# Shaping an antibody against a DUF6429 protein

The target is a bacterial DUF6429 domain-containing protein, or possibly one domain of it. Its site spans an acidic stretch from F23 to D28, a helix and loop around D52 and Y55, and a helix carrying E71, E74 and L75.

Target sequence: MNEIEELTMLLLYLTAWDEEGYFYDENDNLSKGAIKHSWKGYSFDALNSLTDKGYLYYSKNKSKSVSITKEGEELAKHLIEKYLKSENQQ

The binder is an antibody Fv with a heavy chain (HC) and a light chain (LC).

Starting sequences: VH: QVQLVQSGAEVKKPGASVKVSCKASGYIFTERRMHWVRQAPGQGLEWIGEFNLESFKLNYNEKFKSKATMTVDTSTNTAYMELSSLRSEDTAVYYCASPGGYYLVQSFAYWGQGTLVTVSS VL: DIQMTQSPSSLSASVGDRVTITCSASSSIYFVYWYQQKPGKAPKLLIYDTSSLVSGVPSRFSGSGSGTDYTFTISSLQPEDIATYYCQQYSDSTYTFGQGTKVEIK

This is the structural model for those sequences.
């Protein structure tokens, strides 16, 4: 991933909000819980690339927002360490 | 429970083609990607391609673009892979595989039992 | 494309031994997935997102790593752990497996 895609993923996560929804967990059980959503306010190429990589998921009922996958949330946590906590490097 | 059930073993001569099927059950077929992976005898795993059934986008490993053709039939929840112009080096077990929904898109959580394709002169 | 190199390619160990398998990527990646494959069977996903255990997988299996270097560990080898183990990654629209590590009991 290039830096634009990384920073786009990070911004999507930082501006995300929780909505209650249904998802399949790692055992394929249907679970109910908070799903992170974010606006499609970024480049089309970056959003498509992140979706193709499995970090975003397009909601069937929403044309202006995306859902963030579990892999997308975990990636964003790594990106926080990379971009937002670098002043603590030794 | 998610199940992927593949068609039976095939024996082919060089130059022929073969079509392997993978019938999915236990989940909404159009909500997940379907992958094909091969394993030559005594060898490792090799990813062939993925079919994203939500977007209908195909993504092939470049090595297999001219060899494999992936298709689906959503009315029967069945994925297909056709291998053309078979050669002896195409002898392998071919697996279909699926992730665990959108949650684990980059992994292969579920696998078919495999289909042995033998190409011999 | 990113290459995944597993080490060792095979190993033999006793029941109860700690077993370590490494996977090195040719450039930095975010996640590694680990699979167990027993003879004549399809692979089985054990570990996702580098270190997360699939529910129902015994706790003796673990994964760790970051960047280019990733590790899979069996803390106390059991007879039923005889298998070939594969690492896998996704980057640049491509899924790549390591070449596999065959684990046997002495």
């Amino acid at each position: 991933m290039n830096e634009i895609e990384e920073l786009t993923m990070l911004l999507l996560y930082l501006t995300a909000w929780d909505e209650e929804g249904y998802f399949y967990d790692e055992n394929d059980n249907l679970s109910k819980g908070a799903i992170k959503h974010s606006w499609k306010g970024y480049s089309f190429d970056a959003l498509n690339s992140l979706t193709d990589k499995g970090y975003l998921y397009y909601s069937k009922n929403k044309s202006k927002s995306v859902s963030i996958t579990k892999e997308g949330e975990e990636l964003a946590k790594h990106l926080i360490e990379k971009y937002l906590k670098s002043e603590n490097q030794q | 429970q998610v199940q992927l059930v593949q068609s039976g073993a095939e024996v082919k001569k060089p130059g022929a083609s073969v079509k392997v099927s993978c019938k999915a059950s236990g989940y909404i077929f159009t909500e997940r990607r379907m992958h094909w992976v091969r394993q030559a005898p005594g060898q490792g795993l090799e990813w062939i391609g993925e079919f994203n059934l939500e977007s209908f986008k195909l993504n092939y490993n470049e090595k297999f673009k001219s060899k494999a053709t992936m298709t689906v039939d959503t009315s029967t929840n069945t994925a297909y892979m056709e291998l053309s112009s078979l050669r002896s080096e195409d002898t392998a077990v071919y697996y279909c595989a699926s992730p665990g929904g959108y949650y684990l898109v980059q992994s292969f959580a579920y696998w078919g039992q495999g289909t042995l394709v033998t190409v011999s002169s | 494309d990113i290459q995944m190199t597993q080490s060792p390619s095979s190993l033999s160990a006793s029941v109860g031994d700690r077993v370590t398998i490494t996977c090195s990527a040719s450039s930095s990646i975010y996640f590694v997935y680990w699979y167990q494959q027993k003879p004549g069977k399809a692979p089985k996903l054990l570990i996702y997102d580098t270190s997360s255990l699939v529910s129902g997988v015994p706790s003796r299996f673990s994964g760790s790593g970051s960047g280019t270097d990733y590790t899979f560990t069996i803390s106390s080898l059991q007879p039923e752990d005889i298998a070939t183990y594969y690492c896998q990654q996704y980057s640049d629209s491509t899924y790549t497996f390591g070449q596999g590590t065959k684990v046997e009991i002495k």

Every structure and outcome here is a computed prediction, untested by experiment. Numbering runs sequentially along each chain. Binder residues carry HC or LC, and unprefixed residues belong to the target. Each candidate is built on the running best and compared with it.

## Around the target's D28 and E26

HC R32 forms a salt bridge with D28, HC R33 hydrogen-bonds to the T51 and D52 backbone, HC Y110 rests on D28, and LC V54 has no lasting contact. What follows from HC R to K at position 32, R to M at 33 and Y to L at 110, with LC V to Y at 54?

The candidate ranks far lower and cannot be placed reliably on the target. Methionine cannot supply arginine's hydrogen bonds, which may contribute, but the four edits are inseparable.

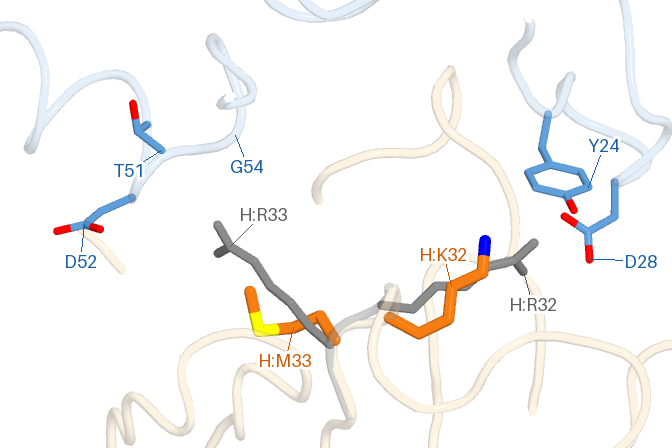
HC R to M at 33 and R to K at 32 are overlaid on the earlier pose near D28, T51 and D52, with old side chains gray, new ones orange and target residues blue. Throughout, dashed lines are the polar contacts of just the one model drawn; the text follows the consensus of the predictions, so the two can differ.

What about HC R to Y at position 32, again replacing D28's partner, with LC S to R at 55, where serine hydrogen-bonds to N27?

The modelled interaction gets weaker. LC R55 pairs with D25 and still meets N27, but HC Y32 finds no steady partner. The new salt bridge apparently fails to repay the lost one.

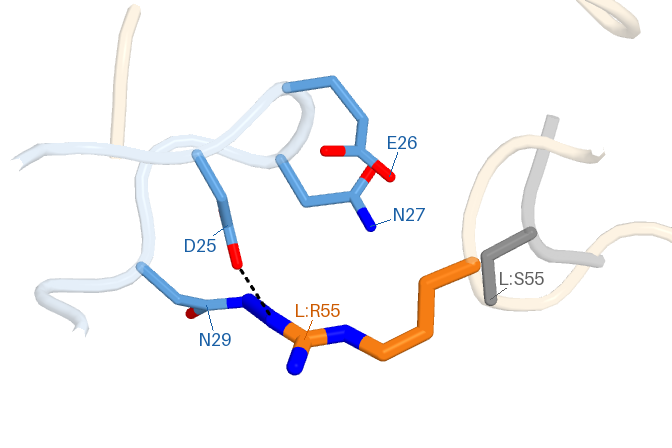
LC S to R at 55 appears beside D25 and N27.

HC Y102 lies against F23 and T69, LC F31 against E74 and L75, and framework LC Y48 against E26, while LC D49 sits near the similarly charged E71. How does HC Y to D at position 102 fare with LC F to I at 31, Y to V at 48 and D to G at 49?

The ranking is about unchanged, so the starting design stays. HC D102 bonds to the Y24 backbone and touches Y57, LC I31 meets E71 and E74, and LC V48 and LC G49 make little or no contact. Relief of repulsion may offset lost aromatic packing.

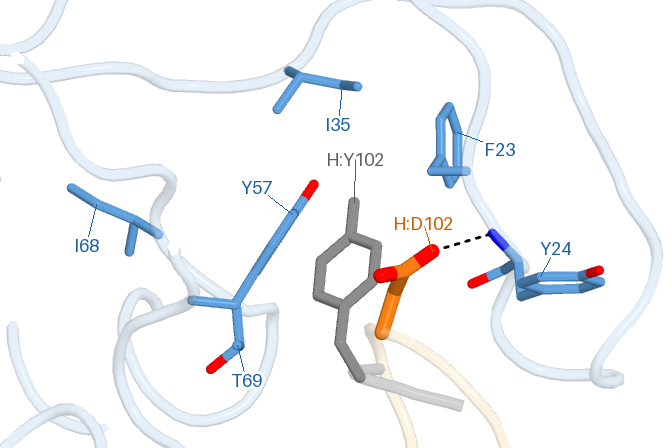
HC Y to D at 102 sits among F23, Y24 and Y57.

## Around the target's Y55

HC Q106, in CDR-H3, hydrogen-bonds to K53, Y55 and E71. HC L104 grazes E26 and E71, HC R32 holds D28, and LC S52 is unengaged. What if we combine HC R to H at position 32, L to S at 104 and Q to R at 106 with LC S to K at 52?

This ranks far lower, with no dependable binding arrangement. Losing the D28 salt bridge is one possible cause.

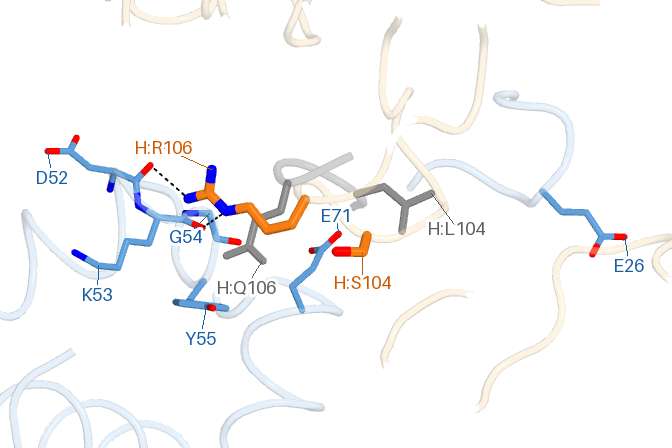
HC Q to R at 106 and L to S at 104 appear near E26, Y55 and E71.

And if HC Q to R at position 106 comes instead with HC V to H at 105, where valine lies against G54?

The modelled interaction gets much weaker, and the placement is again uncertain. Two enlarged neighbours may crowd this surface, but we cannot blame either individually.

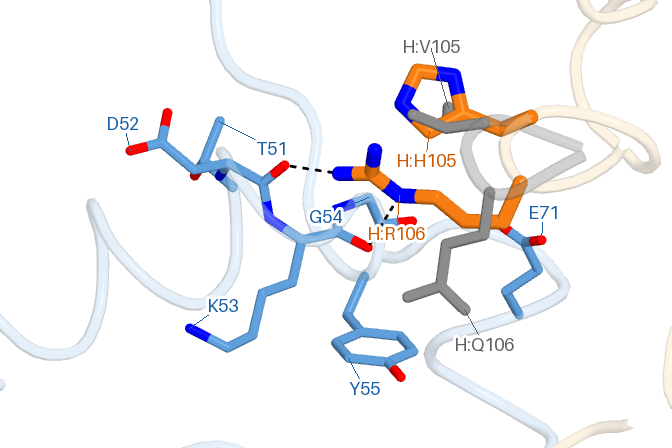
HC Q to R at 106 and V to H at 105 face G54, Y55 and E71.

HC Y27 only brushes D28, whereas HC R33 bonds to the T51 and D52 backbone. What comes of HC Y to F at position 27 with R to Y at 33?

The candidate ranks far lower and has no trustworthy pose. Arginine can donate hydrogen bonds to several carbonyls at once, a role that tyrosine, like methionine, probably cannot fill.

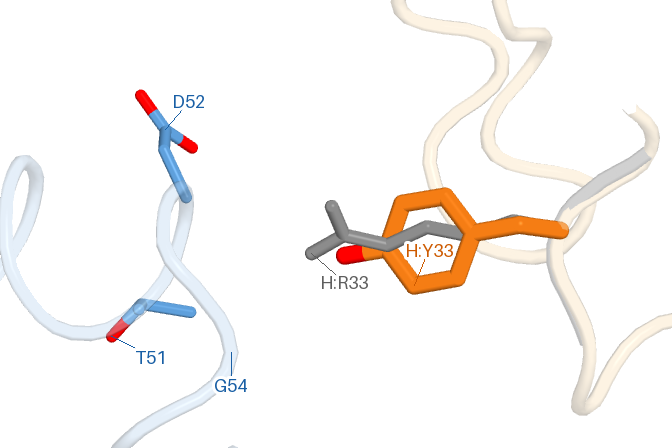
HC R to Y at 33 is overlaid on the earlier pose beside T51 and D52.

In CDR-L1, LC Y30 touches M1 and L75 and hydrogen-bonds to E6. How does LC Y to A at position 30 do alongside HC S to A at 107, which lacks a steady contact?

It ranks far lower, and the complex becomes uncertain. Removing both ring and hydroxyl is a plausible cause, though the serine could matter for loop shape.

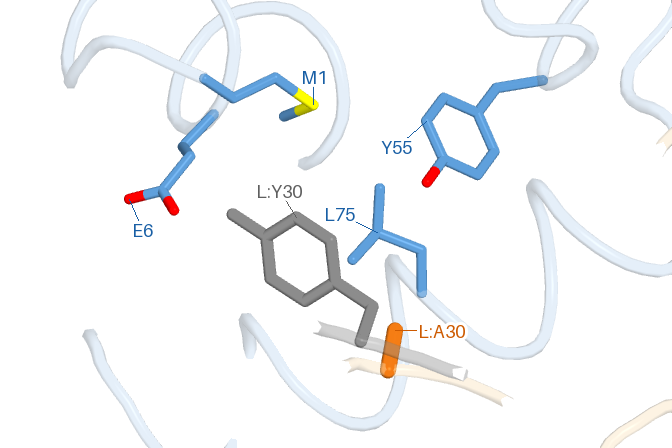
LC Y to A at 30 appears with M1, E6 and L75.

## The heavy-chain loops and their neighbours

In CDR-H2, HC E54 hydrogen-bonds to Y57, while HC S55 has no regular partner. What happens with HC E to Q at position 54 and S to M at 55?

The modelled interaction gets stronger, and this becomes the running best. HC Q54 lies against Y57 and Y58 and bonds to the Y58 backbone, while HC M55 covers N48, T51 and D52. Added packing and less negative charge near an acidic target may both help.

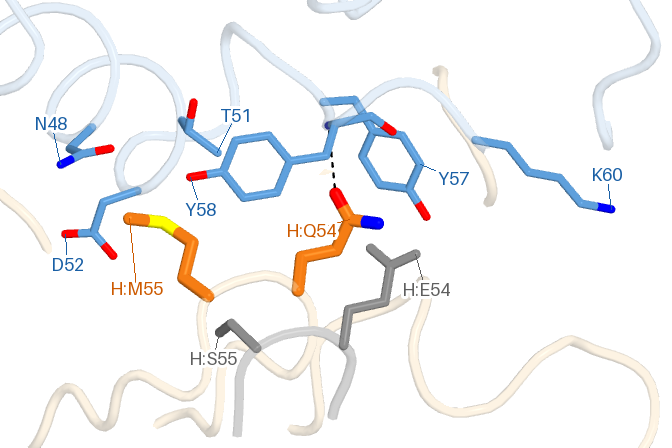
HC E to Q at 54 and S to M at 55 lie near T51, Y57 and Y58.

HC G100 makes no steady contact, HC G101 skims Y24, HC Q106 bonds to K53, Y55 and E71, and LC S55 bonds to E26 and N27. What should we expect from HC G to R at position 100, G to F at 101 and Q to R at 106, plus LC S to T at 55?

The candidate ranks higher, and all four edits carry forward. HC R100 bonds to the E26 backbone and touches D28, while HC F101 settles against Y24 and Y57. HC R106 keeps glutamine's three partners, and LC T55 keeps N27. Filling the space beside the glycines plausibly helps, and arginine at HC 106 is evidently acceptable in this setting.

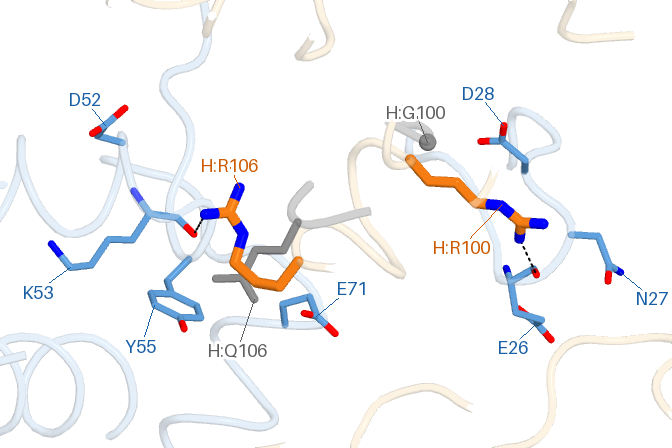
HC Q to R at 106 and G to R at 100 appear with E26, D28, Y55 and E71.

HC Y102 now nestles among F23, Y24, I35, Y57, T69 and K70 and hydrogen-bonds to E73, while HC I28 grazes Y24. How do HC Y to F at position 102 and I to F at 28 compare?

They rank lower. HC F102 keeps most of the packing but loses the E73 bond, and HC F28 adds no contact. The missing hydroxyl is a likely cost.

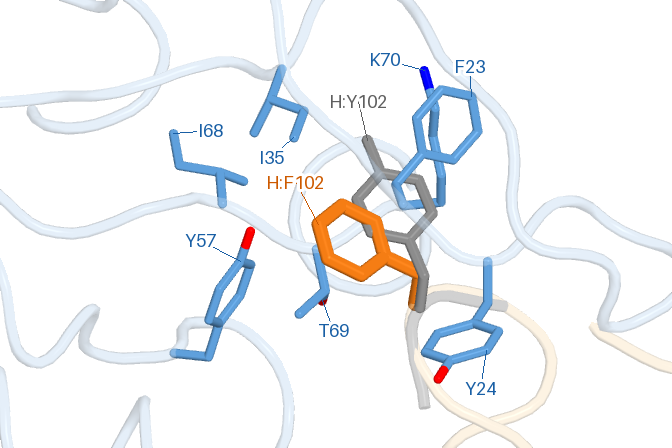
HC Y to F at 102 sits among F23, I35, Y57 and T69.

Suppose we make HC R to Y at position 32, opposite D28, and R to F at 106, opposite K53, Y55 and E71. Which way does the ranking move?

It goes far lower. HC Y32 merely brushes Y24, and HC F106 fills its site without the hydrogen bonds. Rings seem poor substitutes for these polar contacts.

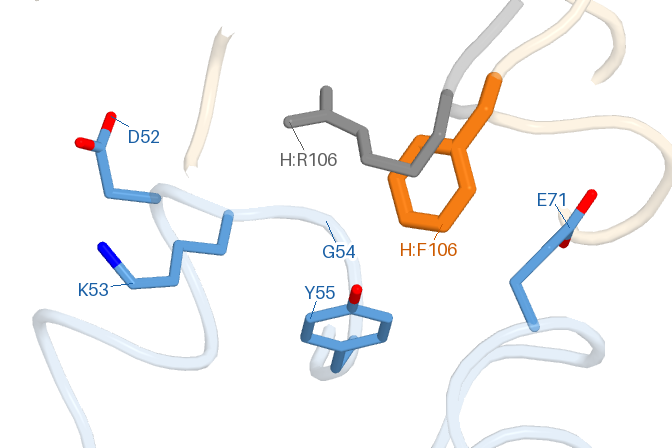
HC R to F at 106 faces K53, Y55 and E71.

HC R100 engages E26 and D28, and HC F101 covers Y24 and Y57. What do HC R to N at position 100 and F to R at 101 bring?

The modelled interaction gets much weaker. HC N100 hardly reaches the acidic stretch, and HC R101 has no steady partner, suggesting a loss of both reach and aromatic packing.

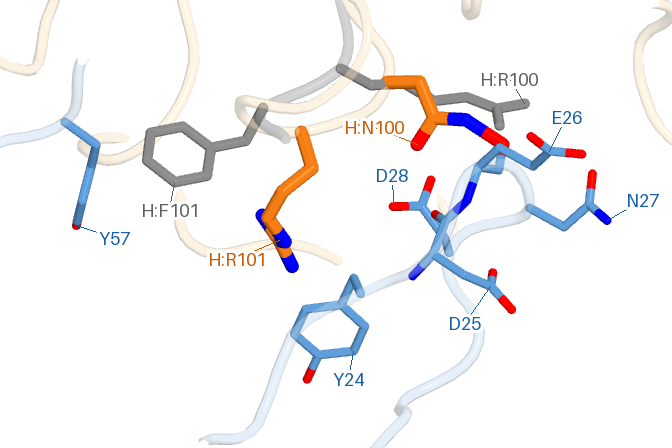
HC R to N at 100 and F to R at 101 appear near Y24, E26 and Y57.

## Around the target's E71 and K53

LC Y33 hydrogen-bonds to E71, and HC R32 still pairs with D28. What results from HC R to K at position 32 with LC Y to N at 33?

The candidate ranks far lower. Neither new residue holds a contact, and the binder shifts on the target. Length and geometry probably matter, since lysine keeps the charge yet loses the bridge.

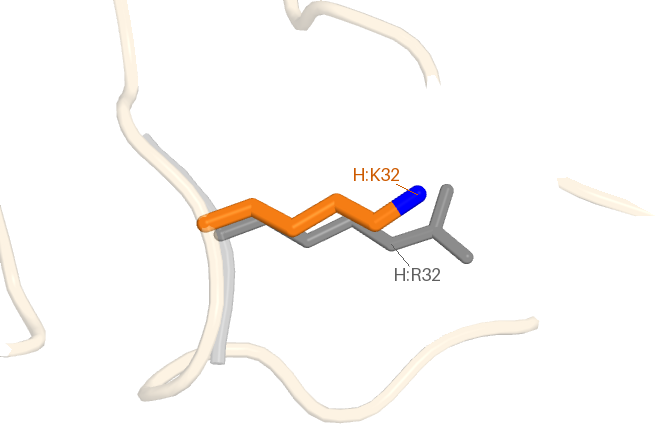
HC R to K at 32 is shown with the old binder overlaid on the new pose and no target residue close enough to draw.

What of HC Y to W at position 102, among F23, I35 and Y57, with LC D to S at 49, beside the negative E71?

The modelled interaction gets weaker. HC W102 extends its packing to S67 and LC S49 bonds to E74, but the E73 bond disappears. As with phenylalanine, that loss may count.

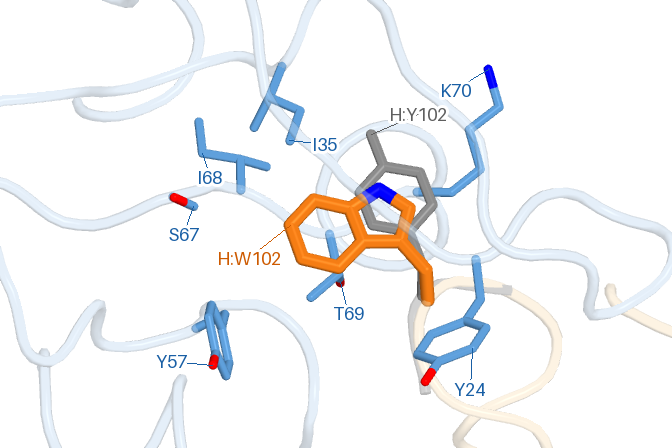
HC Y to W at 102 lies among I35, Y57, S67 and T69.

LC S52 has no stable contact, and LC Y90 leans on K53. Where do LC S to K at position 52 and Y to R at 90 take us?

The candidate ranks higher and becomes the running best. LC K52 forms a salt bridge with E74. LC R90 forms another with D52, bonds to its backbone and still touches K53. Matching these acidic residues probably explains the gain, though neither edit is tested alone.

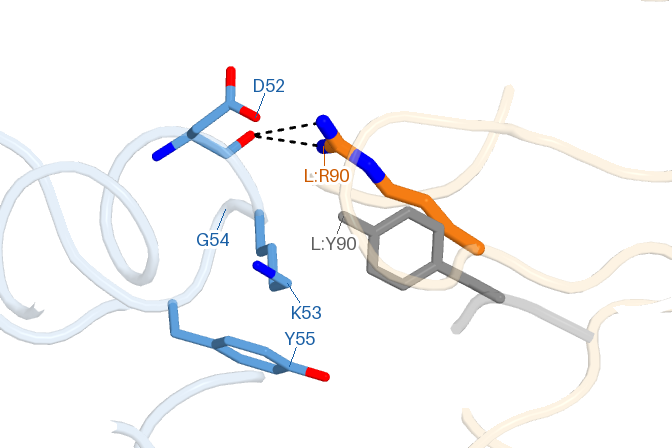
LC Y to R at 90 appears beside D52 and K53.

HC M55 now touches T51 and Y58, while HC R106 spans K53 to Y55 and forms a salt bridge with E71. What happens with HC M to N at position 55 and R to N at 106?

The ranking holds roughly level, and the running best stays. HC N55 loses contact, while HC N106 keeps hydrogen bonds to K53 and E71. The contacts do not explain why the losses cost so little.

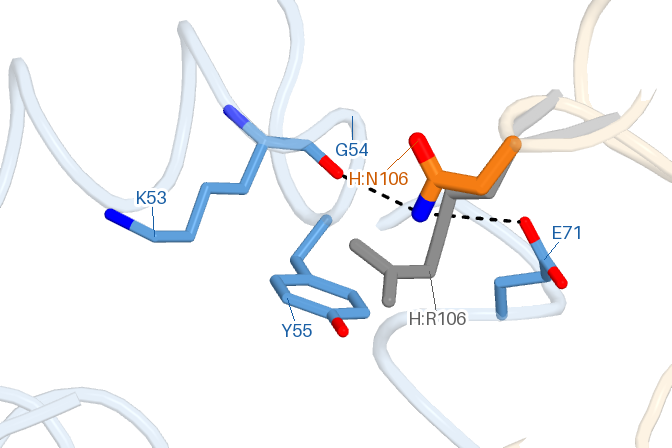
HC R to N at 106 faces K53, Y55 and E71.

HC F101 meets Y24 and Y57, HC V105 meets G54, T69 and E71, and HC R106 and LC R90 pair with E71 and D52 respectively. How about HC F to R at position 101, V to P at 105 and R to Q at 106, with LC R to Y at 90?

This ranks far lower. HC R101 only skims the surface, HC P105 cannot donate a backbone hydrogen bond to E71, and both salt bridges vanish. These losses probably add up.

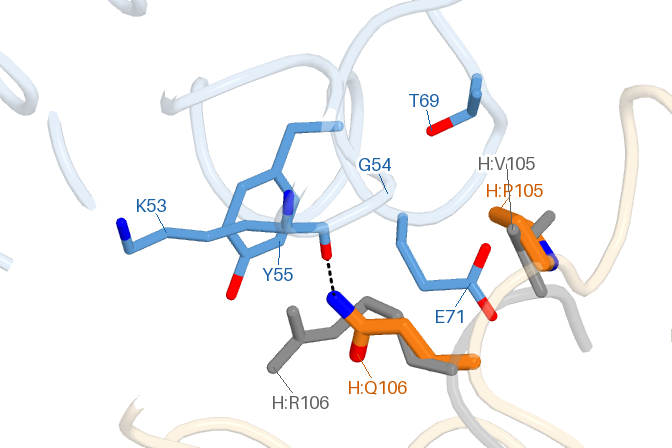
HC R to Q at 106 and V to P at 105 sit near G54, T69 and E71.

HC M55 rests on T51 and Y58, HC F101 on Y24 and Y57, and HC R106 on K53 to Y55 and E71, while LC T94 is unengaged. What follows from HC M to N at position 55, F to R at 101 and R to H at 106, with LC T to R at 94?

The modelled interaction gets much weaker. HC R101 keeps only Y24, HC H106 lacks the salt bridge, and neither HC N55 nor LC R94 finds a partner. Every candidate with HC R101 ranks far lower, which suggests, without isolating it, that the phenylalanine matters.

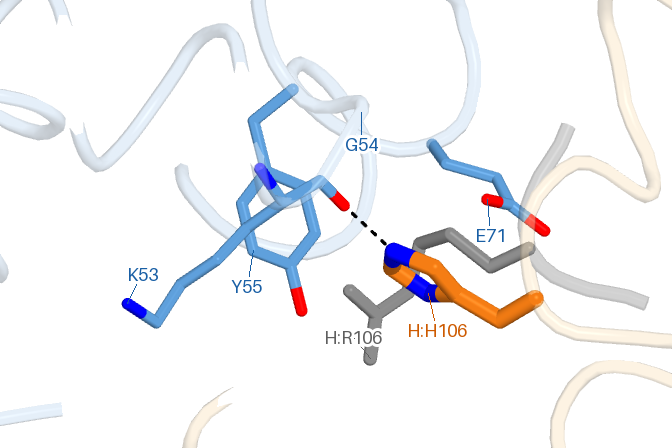
HC R to H at 106 appears with K53, Y55 and E71.

## The whole interface

The best design carries HC Q54, M55, R100, F101 and R106 with LC K52, T55 and R90. It ranks far higher than the start, and its interface is confidently predicted.

Final sequences: VH: QVQLVQSGAEVKKPGASVKVSCKASGYIFTERRMHWVRQAPGQGLEWIGEFNLQMFKLNYNEKFKSKATMTVDTSTNTAYMELSSLRSEDTAVYYCASPRFYYLVRSFAYWGQGTLVTVSS VL: DIQMTQSPSSLSASVGDRVTITCSASSSIYFVYWYQQKPGKAPKLLIYDTSKLVTGVPSRFSGSGSGTDYTFTISSLQPEDIATYYCQQRSDSTYTFGQGTKVEIK

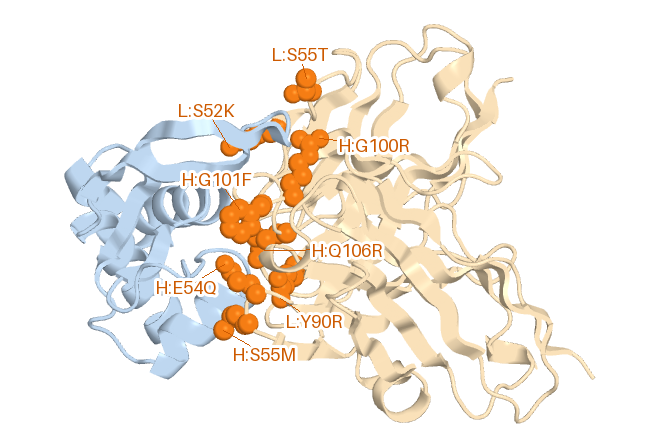
The final complex shows the target in pale blue, the binder in pale orange and the changed side chains as orange spheres.

So what does this target want? The predictions favor long, positive side chains along its acidic surface: HC R32 and HC R100 near D28, HC R33, HC K57 and LC R90 around D52, and LC K52 at E74. They favor aromatics at HC 101 to 103 against F23, Y24 and Y57, and tyrosines at LC 30 and 33 for E6 and E71. HC 106 suits a hydrogen-bond donor such as arginine, glutamine or asparagine, and CDR-H2 does well with neutral HC Q54 beside HC M55.

They disfavor replacing HC R32 or HC R33, trading HC F101 for arginine, trimming LC Y30 to alanine, or putting histidine or proline at HC 105. At HC 102, candidates with phenylalanine or tryptophan rank below tyrosine, although aspartate is tolerated in one combination. Since every candidate combines edits, each single-position preference remains an inference.